# Side-chain swaps in a nanobody against a sensory rhodopsin transducer

The target was the sensory rhodopsin transducer from the Terrabacteria group.

Target sequence: MPEGHGHRVWIIPDGYIPSTSSDAIGPSGYISHESLCILNDGTEPAHCTLDIFFEDREPIKGIKFTVDAERSLHLRLDKLTADDGSPLIPRDTCYSLRITSDRNIVVQHSRLDVTQPNEALFTTIAYHAD

Starting nanobody, numbered sequentially along the chain: QVQLQESGGGLVQAGGSLRLSCAASGNLSRFLYMGWYRQAPGKEREFVAAIIGDSYTLYADSVKGRFTISRDNAKNTVYLQMNSLKPEDTAVYYCASDGTDYWGQGTQVTVSS

All structures and outcomes came from comparing computed models of the interface, and none was measured.

## Trial 1: D54S

The CDR2 swap D54S scored below the starting design, which remained the parent sequence. The binder's Asp54 had made a backbone-to-backbone hydrogen bond with target Lys64, rested against Phe65 and hydrogen-bonded to Thr66. With serine, the nanobody could not be placed reliably, suggesting that a short, neutral side chain was a poor substitute for the carboxylate beside this target strand.

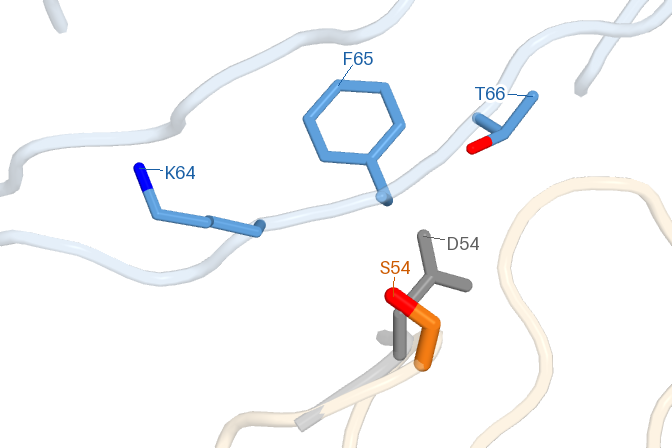
D54S laid onto the parent's pose, with the old side chain in gray, the new one in orange, and target Lys64, Phe65 and Thr66 in blue. These views use one predicted model apiece and draw its polar contacts as dashes; the discussion ignores those that don't recur across predictions.

## Trial 2: Y33F

Y33F, in CDR1, gave a poorer predicted binder and was dropped. The binder's Tyr33 had lain against target Leu80 and Thr81, with a hydrogen bond to the latter. Phenylalanine kept the ring without the hydroxyl, and no dependable pose emerged, so the polar group probably mattered beside this loop.

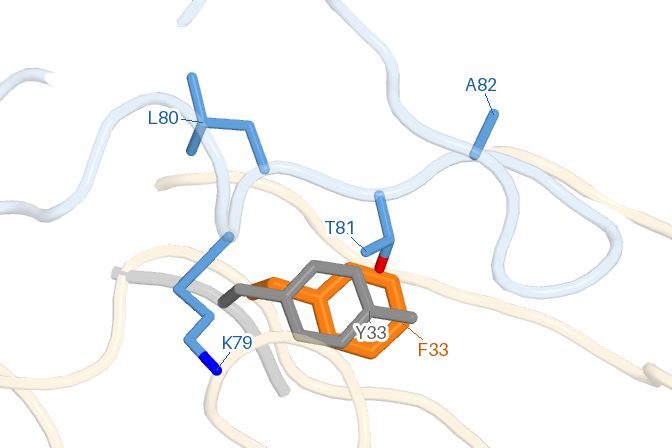
Y33F beside target Lys79, Leu80, Thr81 and Ala82.

## Trial 3: I52V, Y56R and L58W

Together, the CDR2 swaps I52V, Y56R and L58W were disfavored by the calculation, and none was kept. In the parent sequence, Ile52 had touched target Ile63, Tyr56 had covered target Ile60 and Ile63, and Leu58 had met target Ala82 and Asp83. The variant's placement was uncertain. Lost hydrophobic surface, a charge beside the isoleucines or the bulk of tryptophan could each have been responsible.

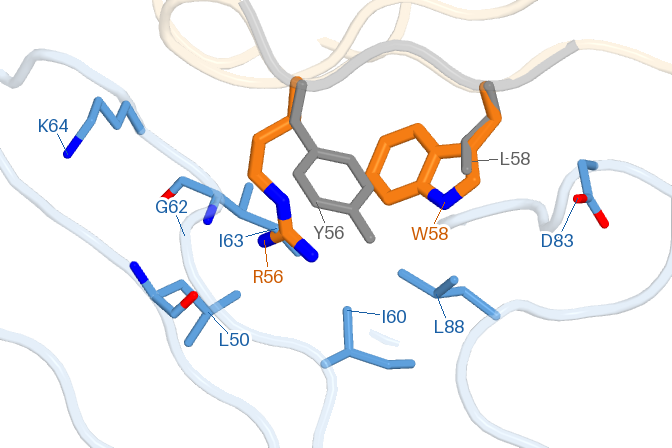
L58W and Y56R laid onto the parent's pose, near target Ile60, Ile63, Asp83 and Leu88.

## Trial 4: L32W, Y59R and D98N

The combination of L32W, Y59R and D98N was predicted to destabilize the complex and was set aside. The binder's Leu32, in CDR1, had nestled against a hydrophobic patch formed by target Phe65, Leu75 and Leu80. Its Tyr59, in CDR2, had only grazed target Asp83, while Asp98, in CDR3, had leaned on target Lys79. The variant had no trustworthy pose. Tryptophan may have crowded the patch, but its effect could not be separated from the charge changes.

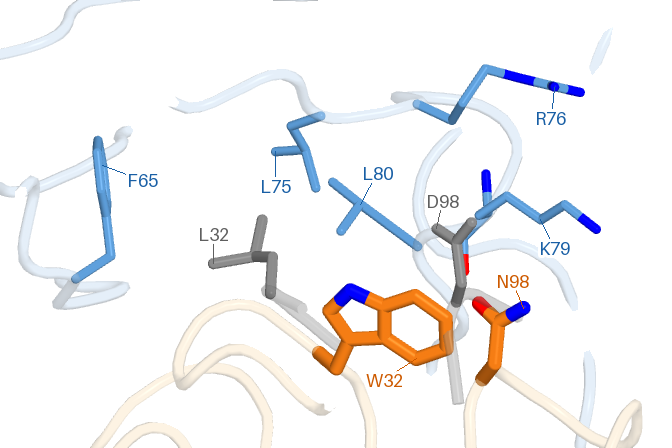
L32W and D98N with target Phe65, Leu75, Arg76, Lys79 and Leu80.

## Trial 5: G53S

G53S scored below the parent sequence, so glycine stayed. The binder's Gly53, in CDR2, had merely brushed target Lys64 and Phe65, and the serine variant could not be positioned with confidence. Such light contacts did not explain the loss, although the loop may have needed glycine's small size or backbone freedom.

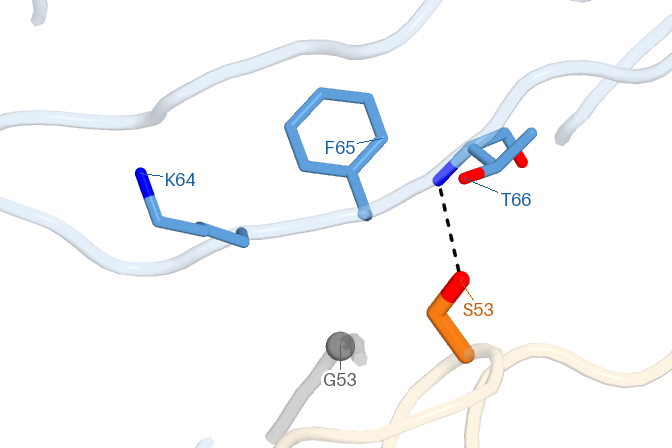
G53S next to target Lys64, Phe65 and Thr66.

## Trial 6: D101Q

The calculation disfavored D101Q, and the parent sequence stood. The binder's Asp101, in CDR3, had formed a salt bridge with target Lys79. Glutamine offered hydrogen-bonding groups but no negative charge to pair with the lysine, a plausible reason why the model found no convincing arrangement for the complex.

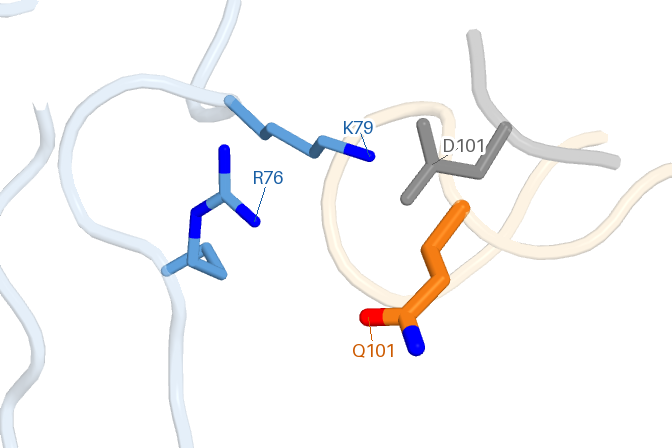
D101Q with target Arg76 and Lys79.

## Trial 7: L32V

L32V made the nanobody a poorer predicted binder and was not kept. The binder's Leu32 had reached target Phe65, Leu75 and Leu80, whereas valine left the pose unresolved. Valine was still hydrophobic but a carbon shorter, which suggested that reach into the patch mattered.

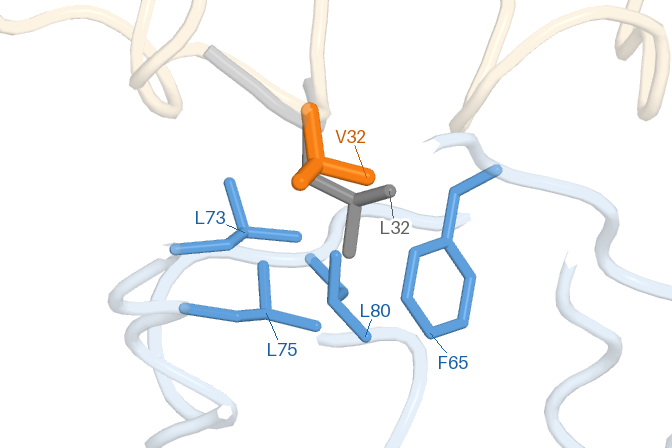
L32V facing target Phe65, Leu73, Leu75 and Leu80.

## Trial 8: L32I

L32I scored about level with the parent sequence, which kept its leucine. The binder's Ile32 still touched target Phe65 and Leu75, but met Leu73 in place of Leu80. A side chain of equal size and different branching apparently traded one hydrophobic contact for a comparable one.

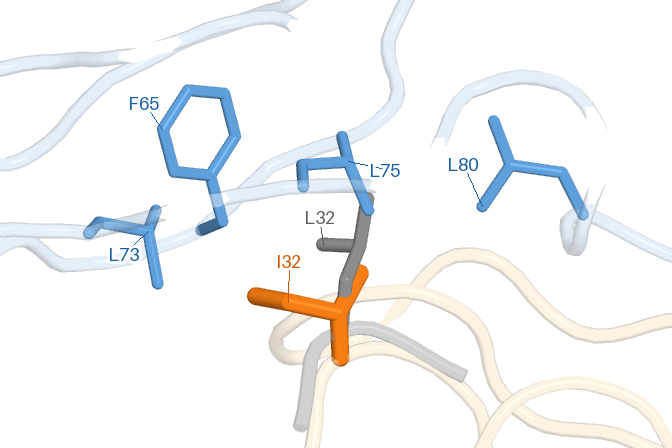
L32I among target Phe65, Leu73, Leu75 and Leu80.

## Trial 9: D101R

D101R was predicted to destabilize the complex and was discarded. Where the binder's Asp101 had paired with target Lys79, arginine brought a like charge, and no reliable pose was found. Together with the glutamine result, this pointed to a preference for negative charge here.

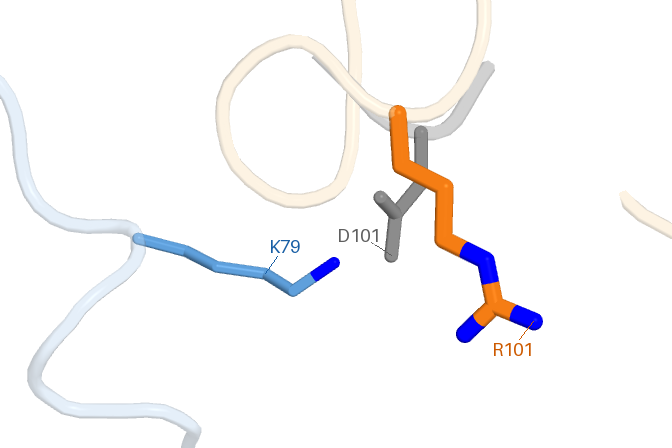
D101R laid onto the parent's pose beside target Lys79.

## Trial 10: D98T

With D98T, the design scored below the parent sequence, so aspartate remained. The binder's Asp98 had rested against target Lys79, but the variant's placement was too uncertain to assign contacts. Removing an acid near the lysine may have been costly, or the branched threonine may have fitted CDR3 less well.

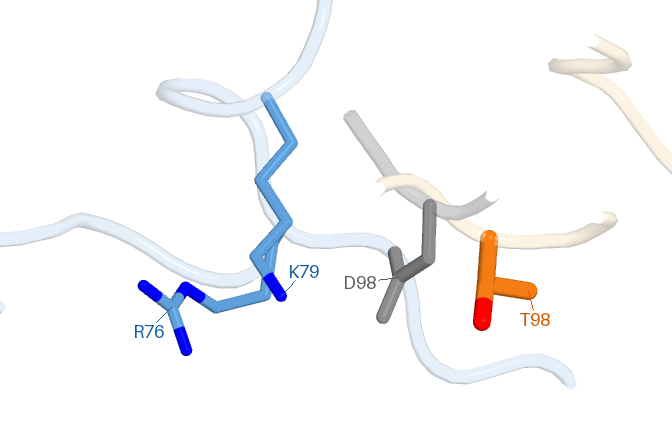
D98T near target Arg76 and Lys79.

## Trial 11: D54E

D54E gave a better predicted binder and became part of the parent sequence. The binder's Glu54 preserved the backbone pairing with target Lys64, the contact with Phe65 and the hydrogen bond to Thr66. It also packed against Lys64 and hydrogen-bonded to the backbone of Thr66. Elsewhere, binder Gly99 gained a backbone-to-backbone hydrogen bond with target Lys79. Glutamate retained the carboxylate that serine had lacked, and its extra methylene probably helped that group reach the strand's backbone.

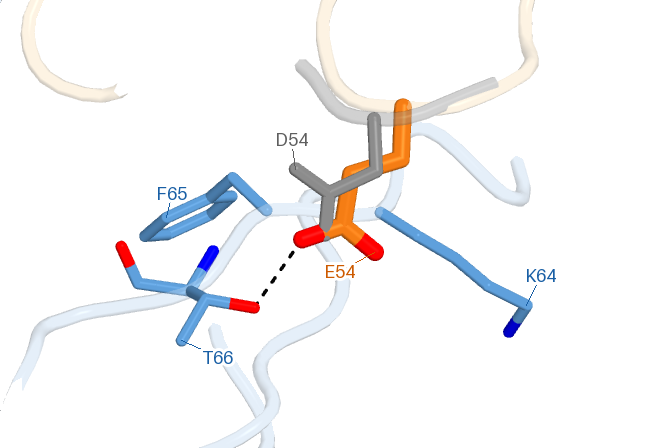
D54E alongside target Lys64, Phe65 and Thr66.

## Trial 12: S29G

S29G, in CDR1, was disfavored relative to the new parent sequence and was dropped. The binder's Ser29 had only skimmed target Leu73, and glycine made no lasting contact. Binder Asp98 gained a salt bridge with target Lys79, but binder Tyr33 lost its packing against target Leu80. The cost may therefore have been indirect, arising from a more flexible CDR1.

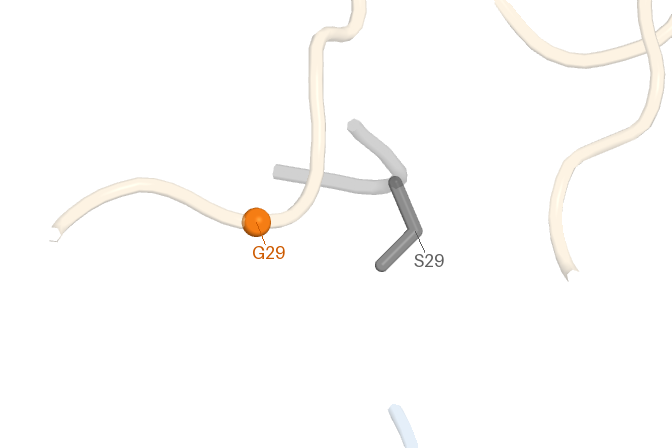
S29G with the earlier binder laid onto the new pose and no target residue close enough to draw.

## Trial 13: F31H, L58N and D98E

The variant carrying F31H, L58N and D98E scored below the parent sequence and went no further. Binder position 31, in CDR1, had no stable target contact before or after, and position 98 stayed in only marginal contact with target Lys79. The binder's Asn58 kept leucine's contacts with target Ala82 and Asp83 and added a hydrogen bond to the backbone of Thr81, while framework Phe47 gained contact with target Asp84. These gains did not explain the decline, and no single swap could be blamed.

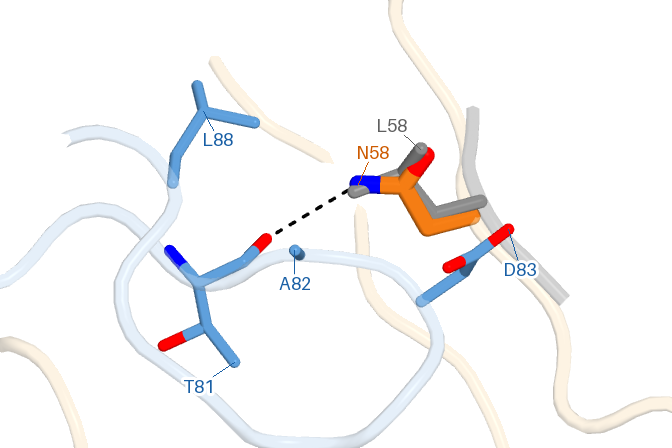
L58N with target Thr81, Ala82, Asp83 and Leu88.

## Trial 14: L32A

L32A produced a far poorer predicted binder and was rejected. The binder's Leu32 had engaged target Phe65, Leu75 and Leu80, and with alanine the model could not settle on a pose. As with valine, the likely cause was too little side chain to fill the hydrophobic patch, here just a methyl group.

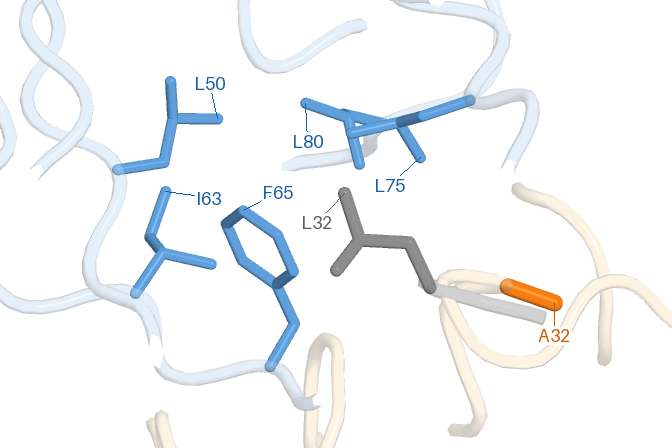
L32A opposite target Ile63, Phe65, Leu75 and Leu80.

## Trial 15: L32F, S55D and L58N

The calculation's result for L32F, S55D and L58N together was favorable, and all three joined Glu54 in the parent sequence. The binder's Phe32 kept the contacts with target Phe65, Leu75 and Leu80 and extended to Ile63. In CDR2, where Ser55 had made no persistent contact, Asp55 formed a salt bridge with target Lys64. Binder Asn58 again hydrogen-bonded to the backbone of target Thr81 while touching Ala82 and Asp83.

Relative to the parent sequence, target Thr81 also gained a hydrogen bond from binder Tyr33 and contact with binder Phe47, and binder Ile52 reached target Leu80. Target Lys79 lost its backbone bond to binder Gly99 and its packing with binder Asp101. Fuller coverage of the patch and the new charge pair were plausible contributors, but no swap was tested alone, and L58N had also appeared in a disfavored combination.

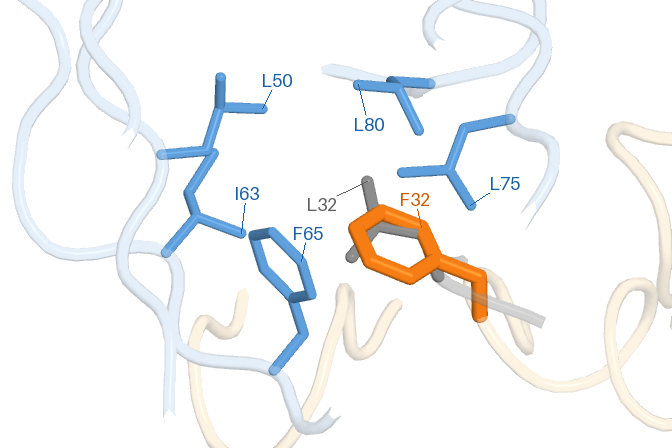
L32F opposite target Ile63, Phe65, Leu75 and Leu80.

## Trial 16: Y33T

Y33T was predicted to stabilize the complex and was carried forward. The binder's Thr33 gave up tyrosine's contacts with target Leu80 and Thr81 and hydrogen-bonded to the backbone of Lys79 instead. New packing appeared between binder Phe47 and target Asp84, binder Ala50 and target Thr81, and binder Asp101 and target Lys79. Binder Tyr59 lost a backbone hydrogen bond to target Asp83, and binder Asp98 lost a salt bridge with target Lys79.

Unlike phenylalanine, tried in an earlier background, threonine kept a hydroxyl. Hydrogen bonding thus seemed more important here than a ring, and the smaller residue may have let the target loop sit closer.

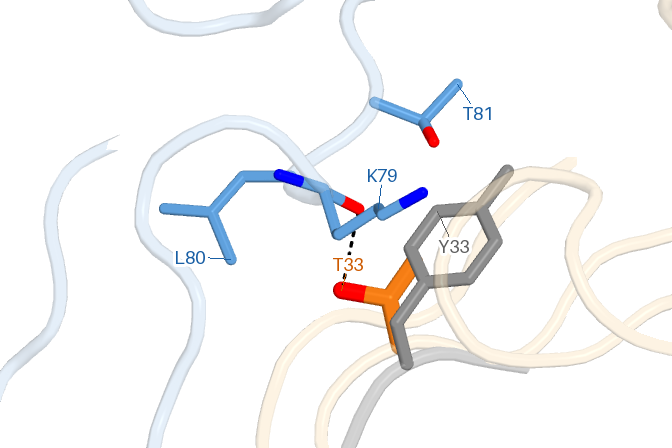
Y33T beside target Lys79, Leu80 and Thr81.

## The final design

The best design carried L32F, Y33T, D54E, S55D and L58N. It scored far above the starting nanobody, and its interface was predicted with confidence.

Final sequence: QVQLQESGGGLVQAGGSLRLSCAASGNLSRFFTMGWYRQAPGKEREFVAAIIGEDYTNYADSVKGRFTISRDNAKNTVYLQMNSLKPEDTAVYYCASDGTDYWGQGTQVTVSS

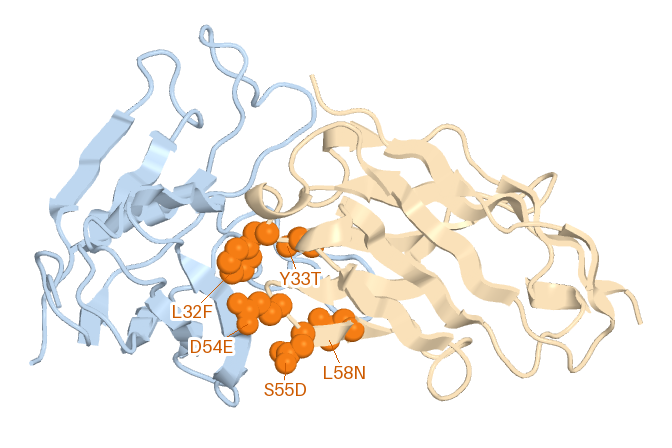
The whole final complex, with the target in pale blue, the binder in pale orange and the side chains that differ from the start as orange spheres.

## What this target wants from a binder

The predictions favored a substantial hydrophobic side chain at binder position 32, facing target Ile63, Phe65, Leu75 and Leu80. Leucine and isoleucine were comparable, and phenylalanine belonged to the best combination. The binder's Ile52 and Tyr56 extended this nonpolar contact across target Ile60, Ile63 and Leu80.

Around that patch, the calculation favored polar partners on the binder: glutamate at 54 along target Lys64 to Thr66, aspartate at 101 opposite target Lys79, and threonine at 33 for that lysine's backbone. Binder Asp55, paired with target Lys64, and binder Asn58, bonded to target Thr81, were supported only as part of a group. Framework Phe47 and the backbone of binder Gly99 also met the target's loop in the final model.

The single swaps to avoid, by these predictions, were shrinking binder position 32, removing the acid at 54, 98 or 101, removing the hydroxyl at 33, and making G53S or S29G, even though those two sites hardly touched the target.